Student: What surface does this antibody Fv cover on its target, a STAS domain-containing protein from Oxalobacteraceae?

Tutor: It covers alanine-rich strands, the neighboring loops and part of an arginine-bearing helix. Every structure and binding outcome here is a computational prediction, not a measurement.

Student: The target sequence is: MTMAIQDGTLACAGALTVEEAETLLQMIQTDGVVAVDLAGCEQVHAACLQVLMAARLPIAGWPLNNELARWLRAALHFQGA

The starting binder, numbered sequentially along each chain, is: VH: QVQLQESGPGLVKPSETLSLTCTVSGFSVIFPSWHWVRQAPGKGLEWLGVIEGSGDTLYNTPFTSRLTISVDTSKNQFSLKLSSVTAADTAVYYCARLKFQALDHWGQGTLVTVSS VL: EIVLTQSPDFQSVTPKEKVTITCRASQSIGDNLHWYQQKPDQSPKLLIKHASTLESGIPSRFSGSGSGTDFTLTINSLEAEDAATYYCQQEDYGRVTFGQGTKLEIK

This is the structural model for those sequences.
Amino acid sequence: MTMAIQDGTLACAGALTVEEAETLLQMIQTDGVVAVDLAGCEQVHAACLQVLMAARLPIAGWPLNNELARWLRAALHFQGA
Amino acid sequence: QVQLQESGPGLVKPSETLSLTCTVSGFSVIFPSWHWVRQAPGKGLEWLGVIEGSGDTLYNTPFTSRLTISVDTSKNQFSLKLSSVTAADTAVYYCARLKFQALDHWGQGTLVTVSS
Amino acid sequence: EIVLTQSPDFQSVTPKEKVTITCRASQSIGDNLHWYQQKPDQSPKLLIKHASTLESGIPSRFSGSGSGTDFTLTINSLEAEDAATYYCQQEDYGRVTFGQGTKLEIK
């Protein structure tokens, strides 16, 4: 698991497990974070997904794994948001 | 600031392998997706493929049998190998970063000529 | 595969005129359409992302519009430095495609 903030984007890599949910929330709440990049993600636990859904931030990138990407896009596609 | 720079031989003989490296500075190669794009002289842009920091790749269909894209996280680089080249592979090769579905940073490009 | 078709292929224009370039997608892509400027011997430069959002540092004379399948890039008062080739681009589950390009020249 790795997270970094650059240019207002929180980039995530690896597995976002239940153990990362609290850290993910704290990182999203950091001043200046306006987007999340999920392109490096291999797994996203439902707890982390709920944090992302609640934040309603734009998604800067999506994983190449089709099944994961479709699941994430379905949950995180915020109409007009 | 994110910067990308292509490097590699500018001349490759037919039937050999074209090999290029993109060096990334100002950002870790493990996070975003990284792309190769080429442009034959006088022609339009042609997407070749993408790699994510995980090592997952996706190639444009005409290149699936000849193209390999790889990442070296210790050097913060990603690379392209294109085997069995012909004159049709002569082009300027660009590396680029994708963010918000757009290629927001590009290398300066490197011309590779396939010639005997 | 999503095909992007630009029109026109080439346009010769006078400074200060309004220029319109179109891009048509072979299927609906929402607002996932991005525009690039490429000057001779230079890398492409991102101008507009998601159909209408101007990239930082790009002059306000550039604008974009459209959604679905039909998209337009507009230069409201052409400057001499805008002579370049323009490309539209989309991304679909990792796959990128470009339009064939539109070359603008100054009369």

In the first round, which way does affinity move with heavy S54G + light Y93E?

Tutor: Sharply downward, in the prediction. Heavy Ser54 originally rests against target Glu42, and light Tyr93 against target Ala69, Arg70 and Arg73. The variant has no reliable pose, so contacts cannot show which change is responsible. The starting design remains the parent sequence, the one we build on.

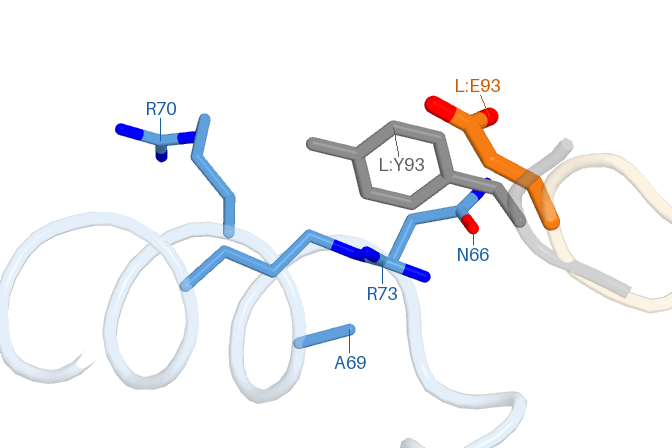
Light Y93E beside target Ala69, Arg70 and Arg73, with the old side chain gray, the new one orange and target residues blue. Only one of the repeated predictions is pictured each time, with dashes for its possible hydrogen bonds; the text counts only contacts that most of the models share.

Student: What does heavy S33T + light V96I do to binding?

Tutor: Predicted binding strengthens, and both changes enter the parent sequence. Heavy Ser33 only grazes target Ala39, whereas threonine packs against target Leu64, plausibly through its extra methyl group. Light position 96 has no steady target contact before or after, though an indirect contribution remains possible.

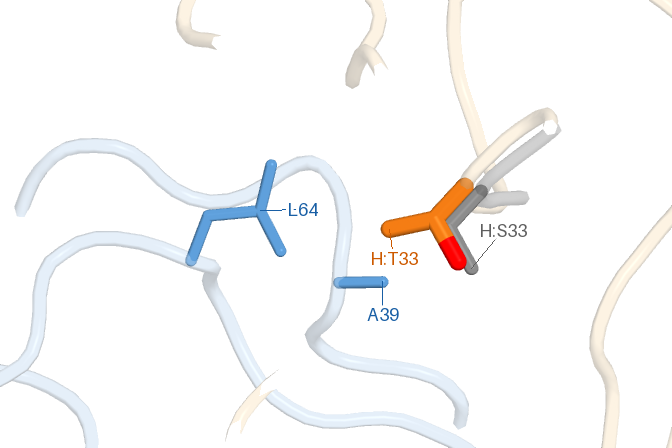
Heavy S33T with target Ala39 and Leu64.

Student: What comes of heavy P32E + heavy F100E?

Tutor: Decline, and a large predicted one, so neither is kept. Heavy Pro32 skims target Asp37 and Ala39. Heavy Phe100 lies on target Ala35, Pro58, Ile59 and Ala60, with a backbone hydrogen bond to Ala60. The variant cannot be placed confidently, but carboxylates probably suit neither that nonpolar patch nor the neighborhood of an aspartate.

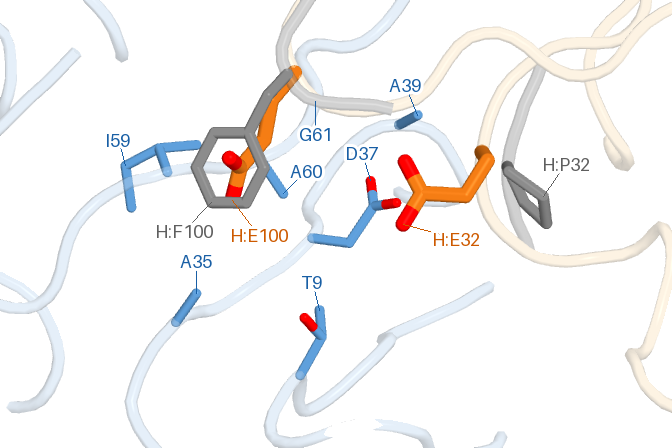
Heavy P32E + heavy F100E laid onto the earlier pose, near target Ala35, Asp37, Ala39 and Ala60.

Student: Is heavy P32S better than the parent sequence, worse or the same?

Tutor: Better, as modelled, and it is carried forward. Serine brushes target Asp37 and Ala39 just as proline does, and heavy Phe31 even loses a backbone hydrogen bond to target Gly40. The contacts don't explain the gain; perhaps removing proline's ring lets CDR-H1 settle more comfortably.

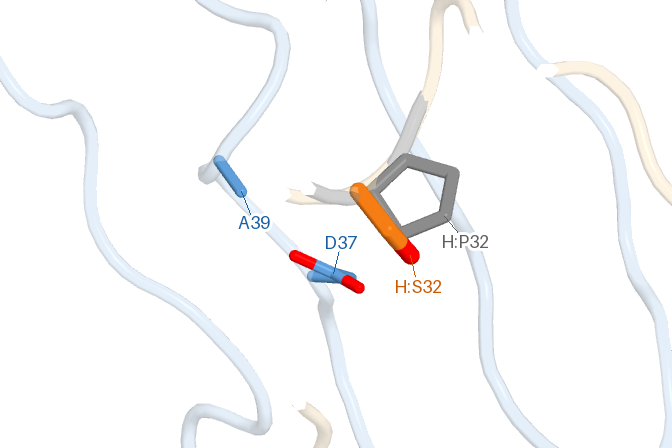
Heavy P32S with target Asp37 and Ala39.

Student: Does heavy F31M + heavy E52R leave binding unchanged?

Tutor: No, computed binding goes down, and the parent sequence stands. Heavy Met31 keeps target Thr2, Ala4 and Ala11 and adds Met3, but loses Cys12 and Ala13. Heavy Arg52 still touches target Leu64 and adds Gly40, while its hydrogen bond moves from the backbone of Leu64 to that of Cys41. A flat ring may cover the strands better than methionine, but either change could be responsible.

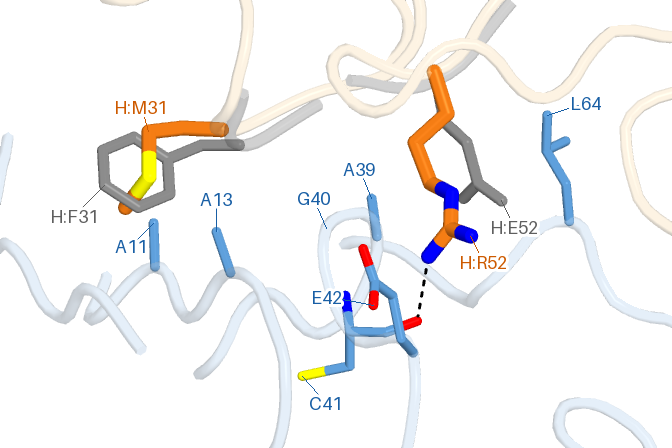
Heavy F31M + heavy E52R with target Ala11, Ala13, Cys41 and Leu64.

Student: Is heavy V50G + heavy F100H an upgrade?

Tutor: No, a large predicted downgrade, with no dependable pose, and both are dropped. Glycine removes the heavy Val50 side chain that meets target Leu64, and histidine offers a smaller, more polar ring to the patch around target Pro58. Either could cost nonpolar packing.

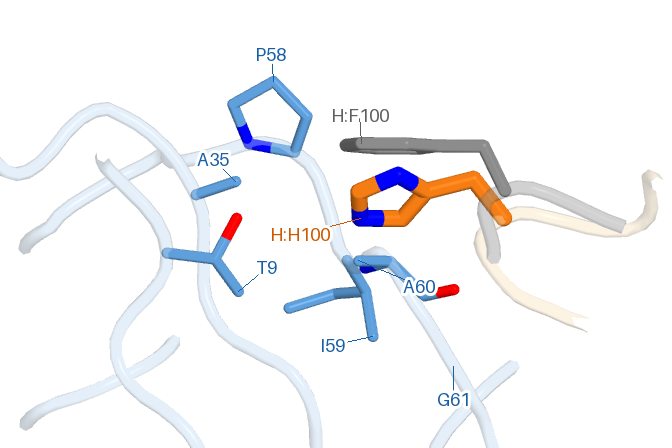
Heavy F100H laid onto the earlier pose, near target Ala35, Pro58, Ile59 and Ala60.

Student: Which direction does affinity take with heavy K99F + light Y93E?

Tutor: Upward, by prediction, and both join the parent sequence. Heavy Phe99 gives up lysine's hydrogen bond to target Thr9 but still packs against Thr9 and Ala60. Light Glu93 trades tyrosine's helix packing for a salt bridge with target Arg70. Both seem chemically suitable, but neither is isolated. Light Y93E also appears in the first round's losing pair, so context seems to matter.

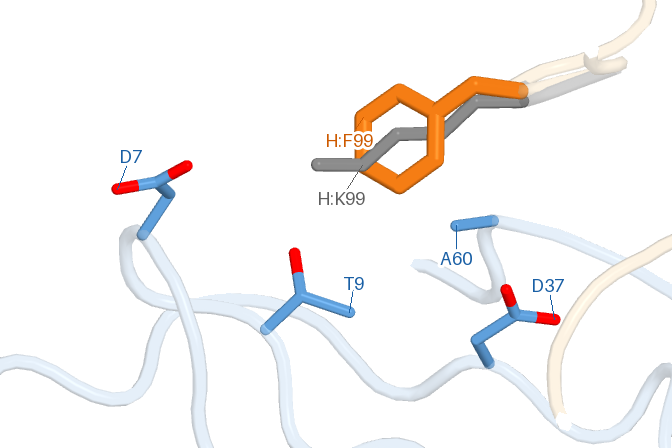
Heavy K99F with target Thr9 and Ala60.

Student: What consequence does heavy G26A + heavy F100Y have?

Tutor: Binding is expected to weaken, so neither stays. Heavy Ala26 loses glycine's backbone hydrogen bond to target Gln6. Heavy Tyr100 keeps its backbone bond to target Ala60 but loses Ile59, and light Glu93's salt bridge disappears. The added methyl or hydroxyl may nudge the binder out of position.

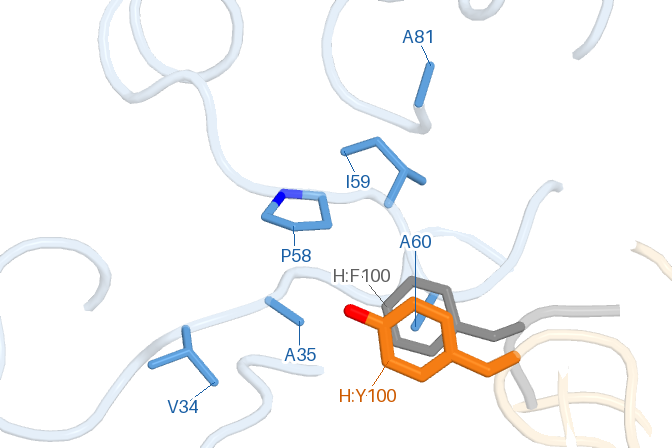
Heavy F100Y with target Ala35, Pro58, Ile59 and Ala60.

Student: What verdict describes the effect of heavy I30Q?

Tutor: Decline, as computed. Heavy Ile30 touches target Thr2 and Ala13, while glutamine holds only Ala13. A branched, nonpolar side chain seems to span the two better, and isoleucine stays.

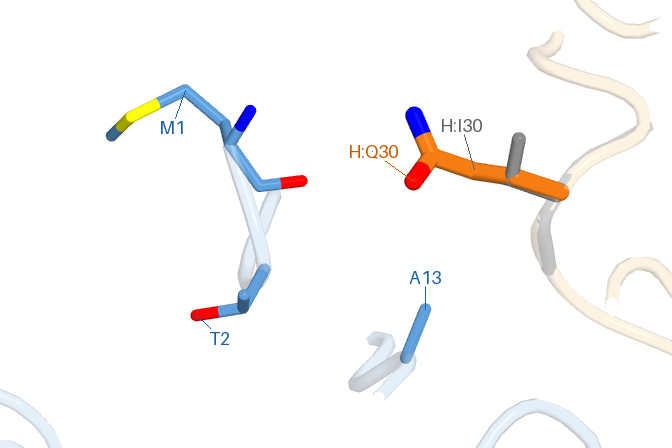
Heavy I30Q with target Thr2 and Ala13.

Student: Is heavy F99P better, worse or the same?

Tutor: Worse, in the prediction, so heavy Phe99 remains. Proline loses target Thr9 and hardly reaches Ala60. Hydrogen bonds from heavy Gly26 to target Gln6 and heavy Ser32 to target Asp37 also go, as does heavy Phe100's contact with target Pro58. Proline's constrained backbone may reshape CDR-H3 and disturb its neighbors.

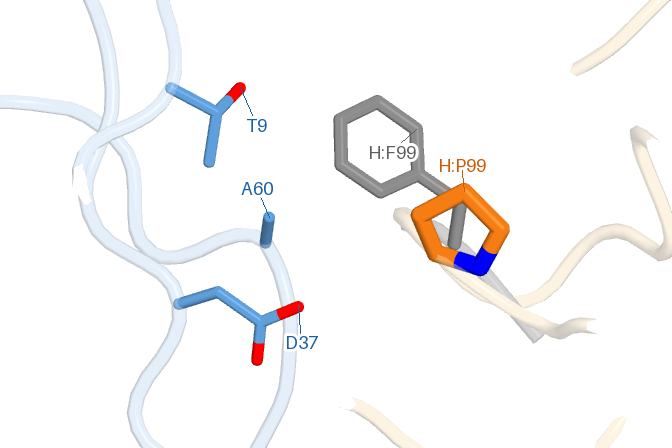
Heavy F99P with target Thr9, Asp37 and Ala60.

Student: Is binding unchanged by heavy E52S + heavy T57K?

Tutor: No, modelled binding goes up, and the parent sequence takes both. Heavy Ser52 stays against target Leu64 without glutamate's hydrogen bond to its backbone, while heavy position 57 remains marginal. Heavy Asp56 now meets that leucine too, though heavy Ser32 loses its bond to target Asp37. The smaller serine may let CDR-H2 approach more closely.

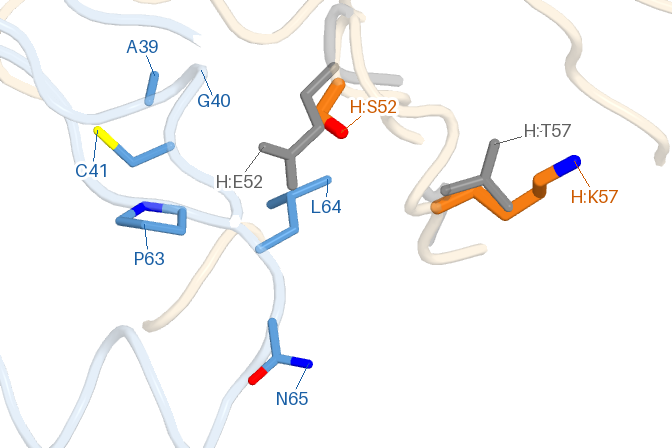
Heavy E52S + heavy T57K with target Pro63, Leu64 and Asn65.

Student: Is heavy T33R + heavy L58Y an upgrade?

Tutor: No, a steep computed downgrade, and neither is kept. Yet heavy Arg33 retains target Leu64 and adds Ala39. Heavy Tyr58 turns a glancing contact with target Leu64 into packing and hydrogen-bonds to its backbone and to Asn66. These contacts don't explain the loss; crowding or a partly buried charge might.

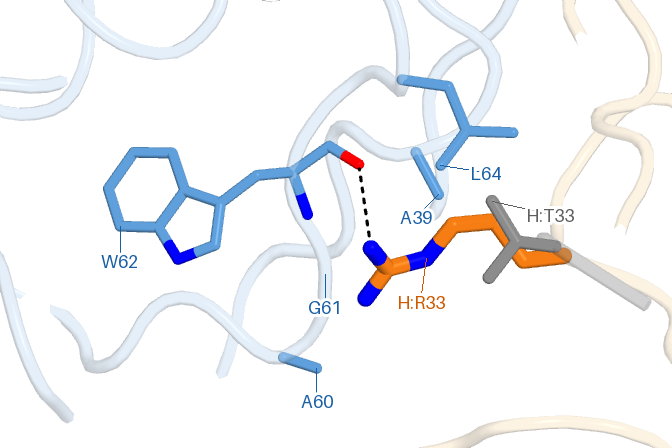
Heavy T33R with target Ala39, Trp62 and Leu64.

Student: Where does affinity go with heavy S52Y + light E93L?

Tutor: Far downward, as predicted, so the parent sequence holds. Light Leu93 cannot form the salt bridge with target Arg70. Heavy Tyr52 adds target Ala39 and Pro63, and heavy Leu58 gains target Leu64, but heavy Thr33 and Val50 both lose that leucine. The missing charge pair, the ring's bulk or both may be responsible.

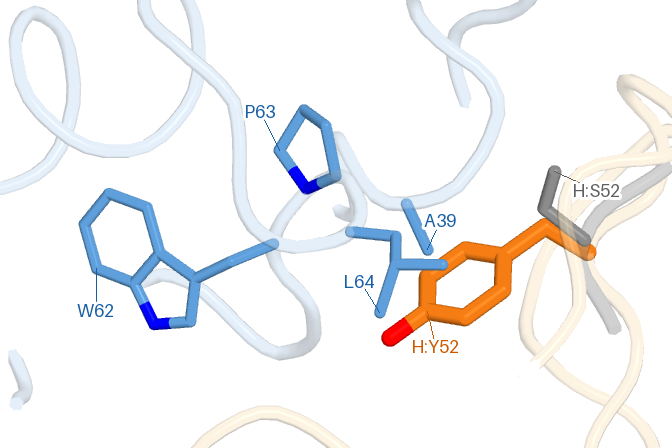
Heavy S52Y with target Ala39, Pro63 and Leu64.

Student: What effect does heavy S54G + heavy K57T have?

Tutor: Essentially none on predicted binding, and the parent sequence stays. Heavy Gly54 loses most of serine's contact with target Glu42, and heavy position 57 only grazes target Leu64 either way. This hints that heavy Ser52 matters more than Lys57 in their joint gain, and that heavy S54G is tolerable here, although opposing effects could cancel.

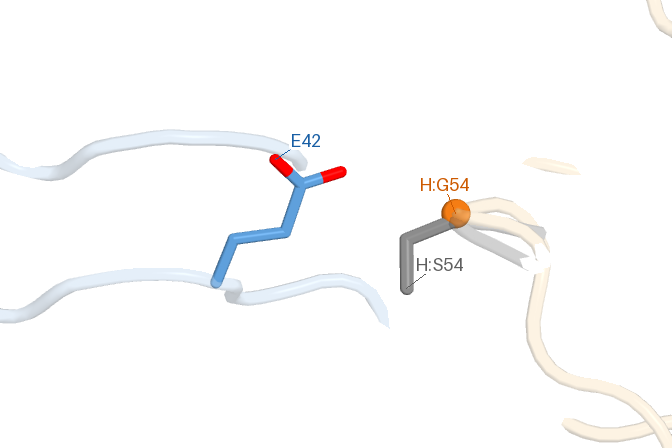
Heavy S54G with target Glu42.

Student: What follows from heavy F100M + light G94L?

Tutor: Decline, predicted to be large, so both are discarded. Heavy Met100 keeps its packing and backbone bond with target Ala60 but loses Ala35, Pro58 and Ile59. Light Leu94 and heavy Leu58 gain packing against target Leu64 as heavy Thr33 loses it. Losing the ring's broad coverage is a plausible cause, but so is that rearrangement.

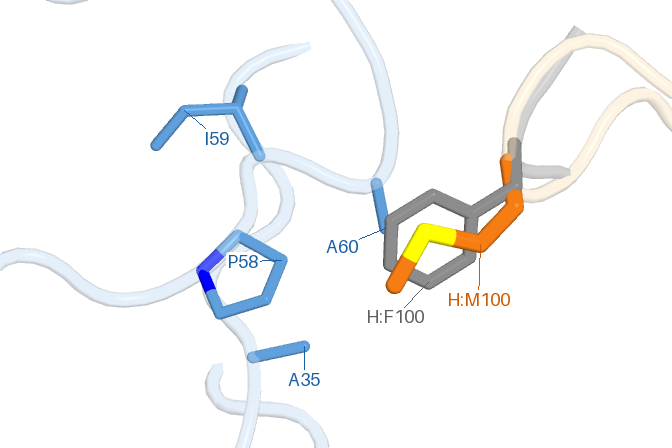
Heavy F100M with target Ala35, Pro58, Ile59 and Ala60.

Student: Which design is best overall?

Tutor: The one carrying heavy P32S + S33T + E52S + T57K + K99F and light Y93E + V96I. It is predicted to bind far better than the start, with a confidently modelled interface. Its sequence is: VH: QVQLQESGPGLVKPSETLSLTCTVSGFSVIFSTWHWVRQAPGKGLEWLGVISGSGDKLYNTPFTSRLTISVDTSKNQFSLKLSSVTAADTAVYYCARLFFQALDHWGQGTLVTVSS VL: EIVLTQSPDFQSVTPKEKVTITCRASQSIGDNLHWYQQKPDQSPKLLIKHASTLESGIPSRFSGSGSGTDFTLTINSLEAEDAATYYCQQEDEGRITFGQGTKLEIK

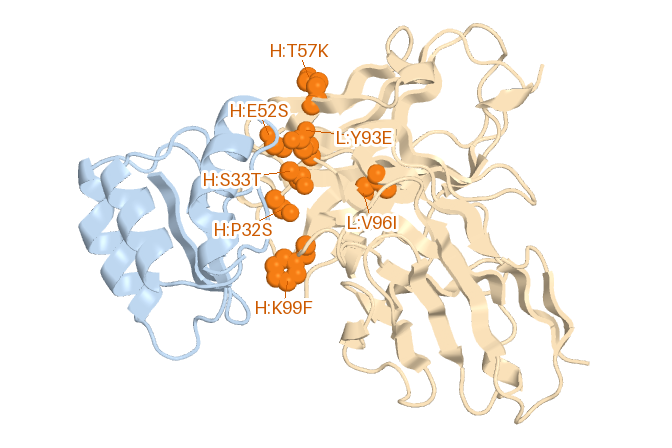
The final complex, with the target pale blue, the binder pale orange and side chains that differ from the start as orange spheres.

Student: So what does this target want from a binder?

Tutor: The predictions favor nonpolar coverage of its small side chains: heavy Ile30 and Phe31 on the strands around target Thr2 and Ala13, heavy Phe99 on target Thr9 and Ala60, and heavy Phe100 across target Ala35 and Pro58 to Ala60. Backbone hydrogen bonds from heavy Gly26 and Phe100 accompany that packing. Around target Leu64 they favor compact residues, namely heavy Thr33, Val50 and Ser52. They also prefer serine to proline at heavy position 32 and, in this setting, appear to favor light Glu93 opposite target Arg70.

They argue against glutamine at heavy position 30, proline at heavy 99, bulky residues around target Leu64 and every tested replacement of heavy Phe100, although those last two lessons rest on paired changes.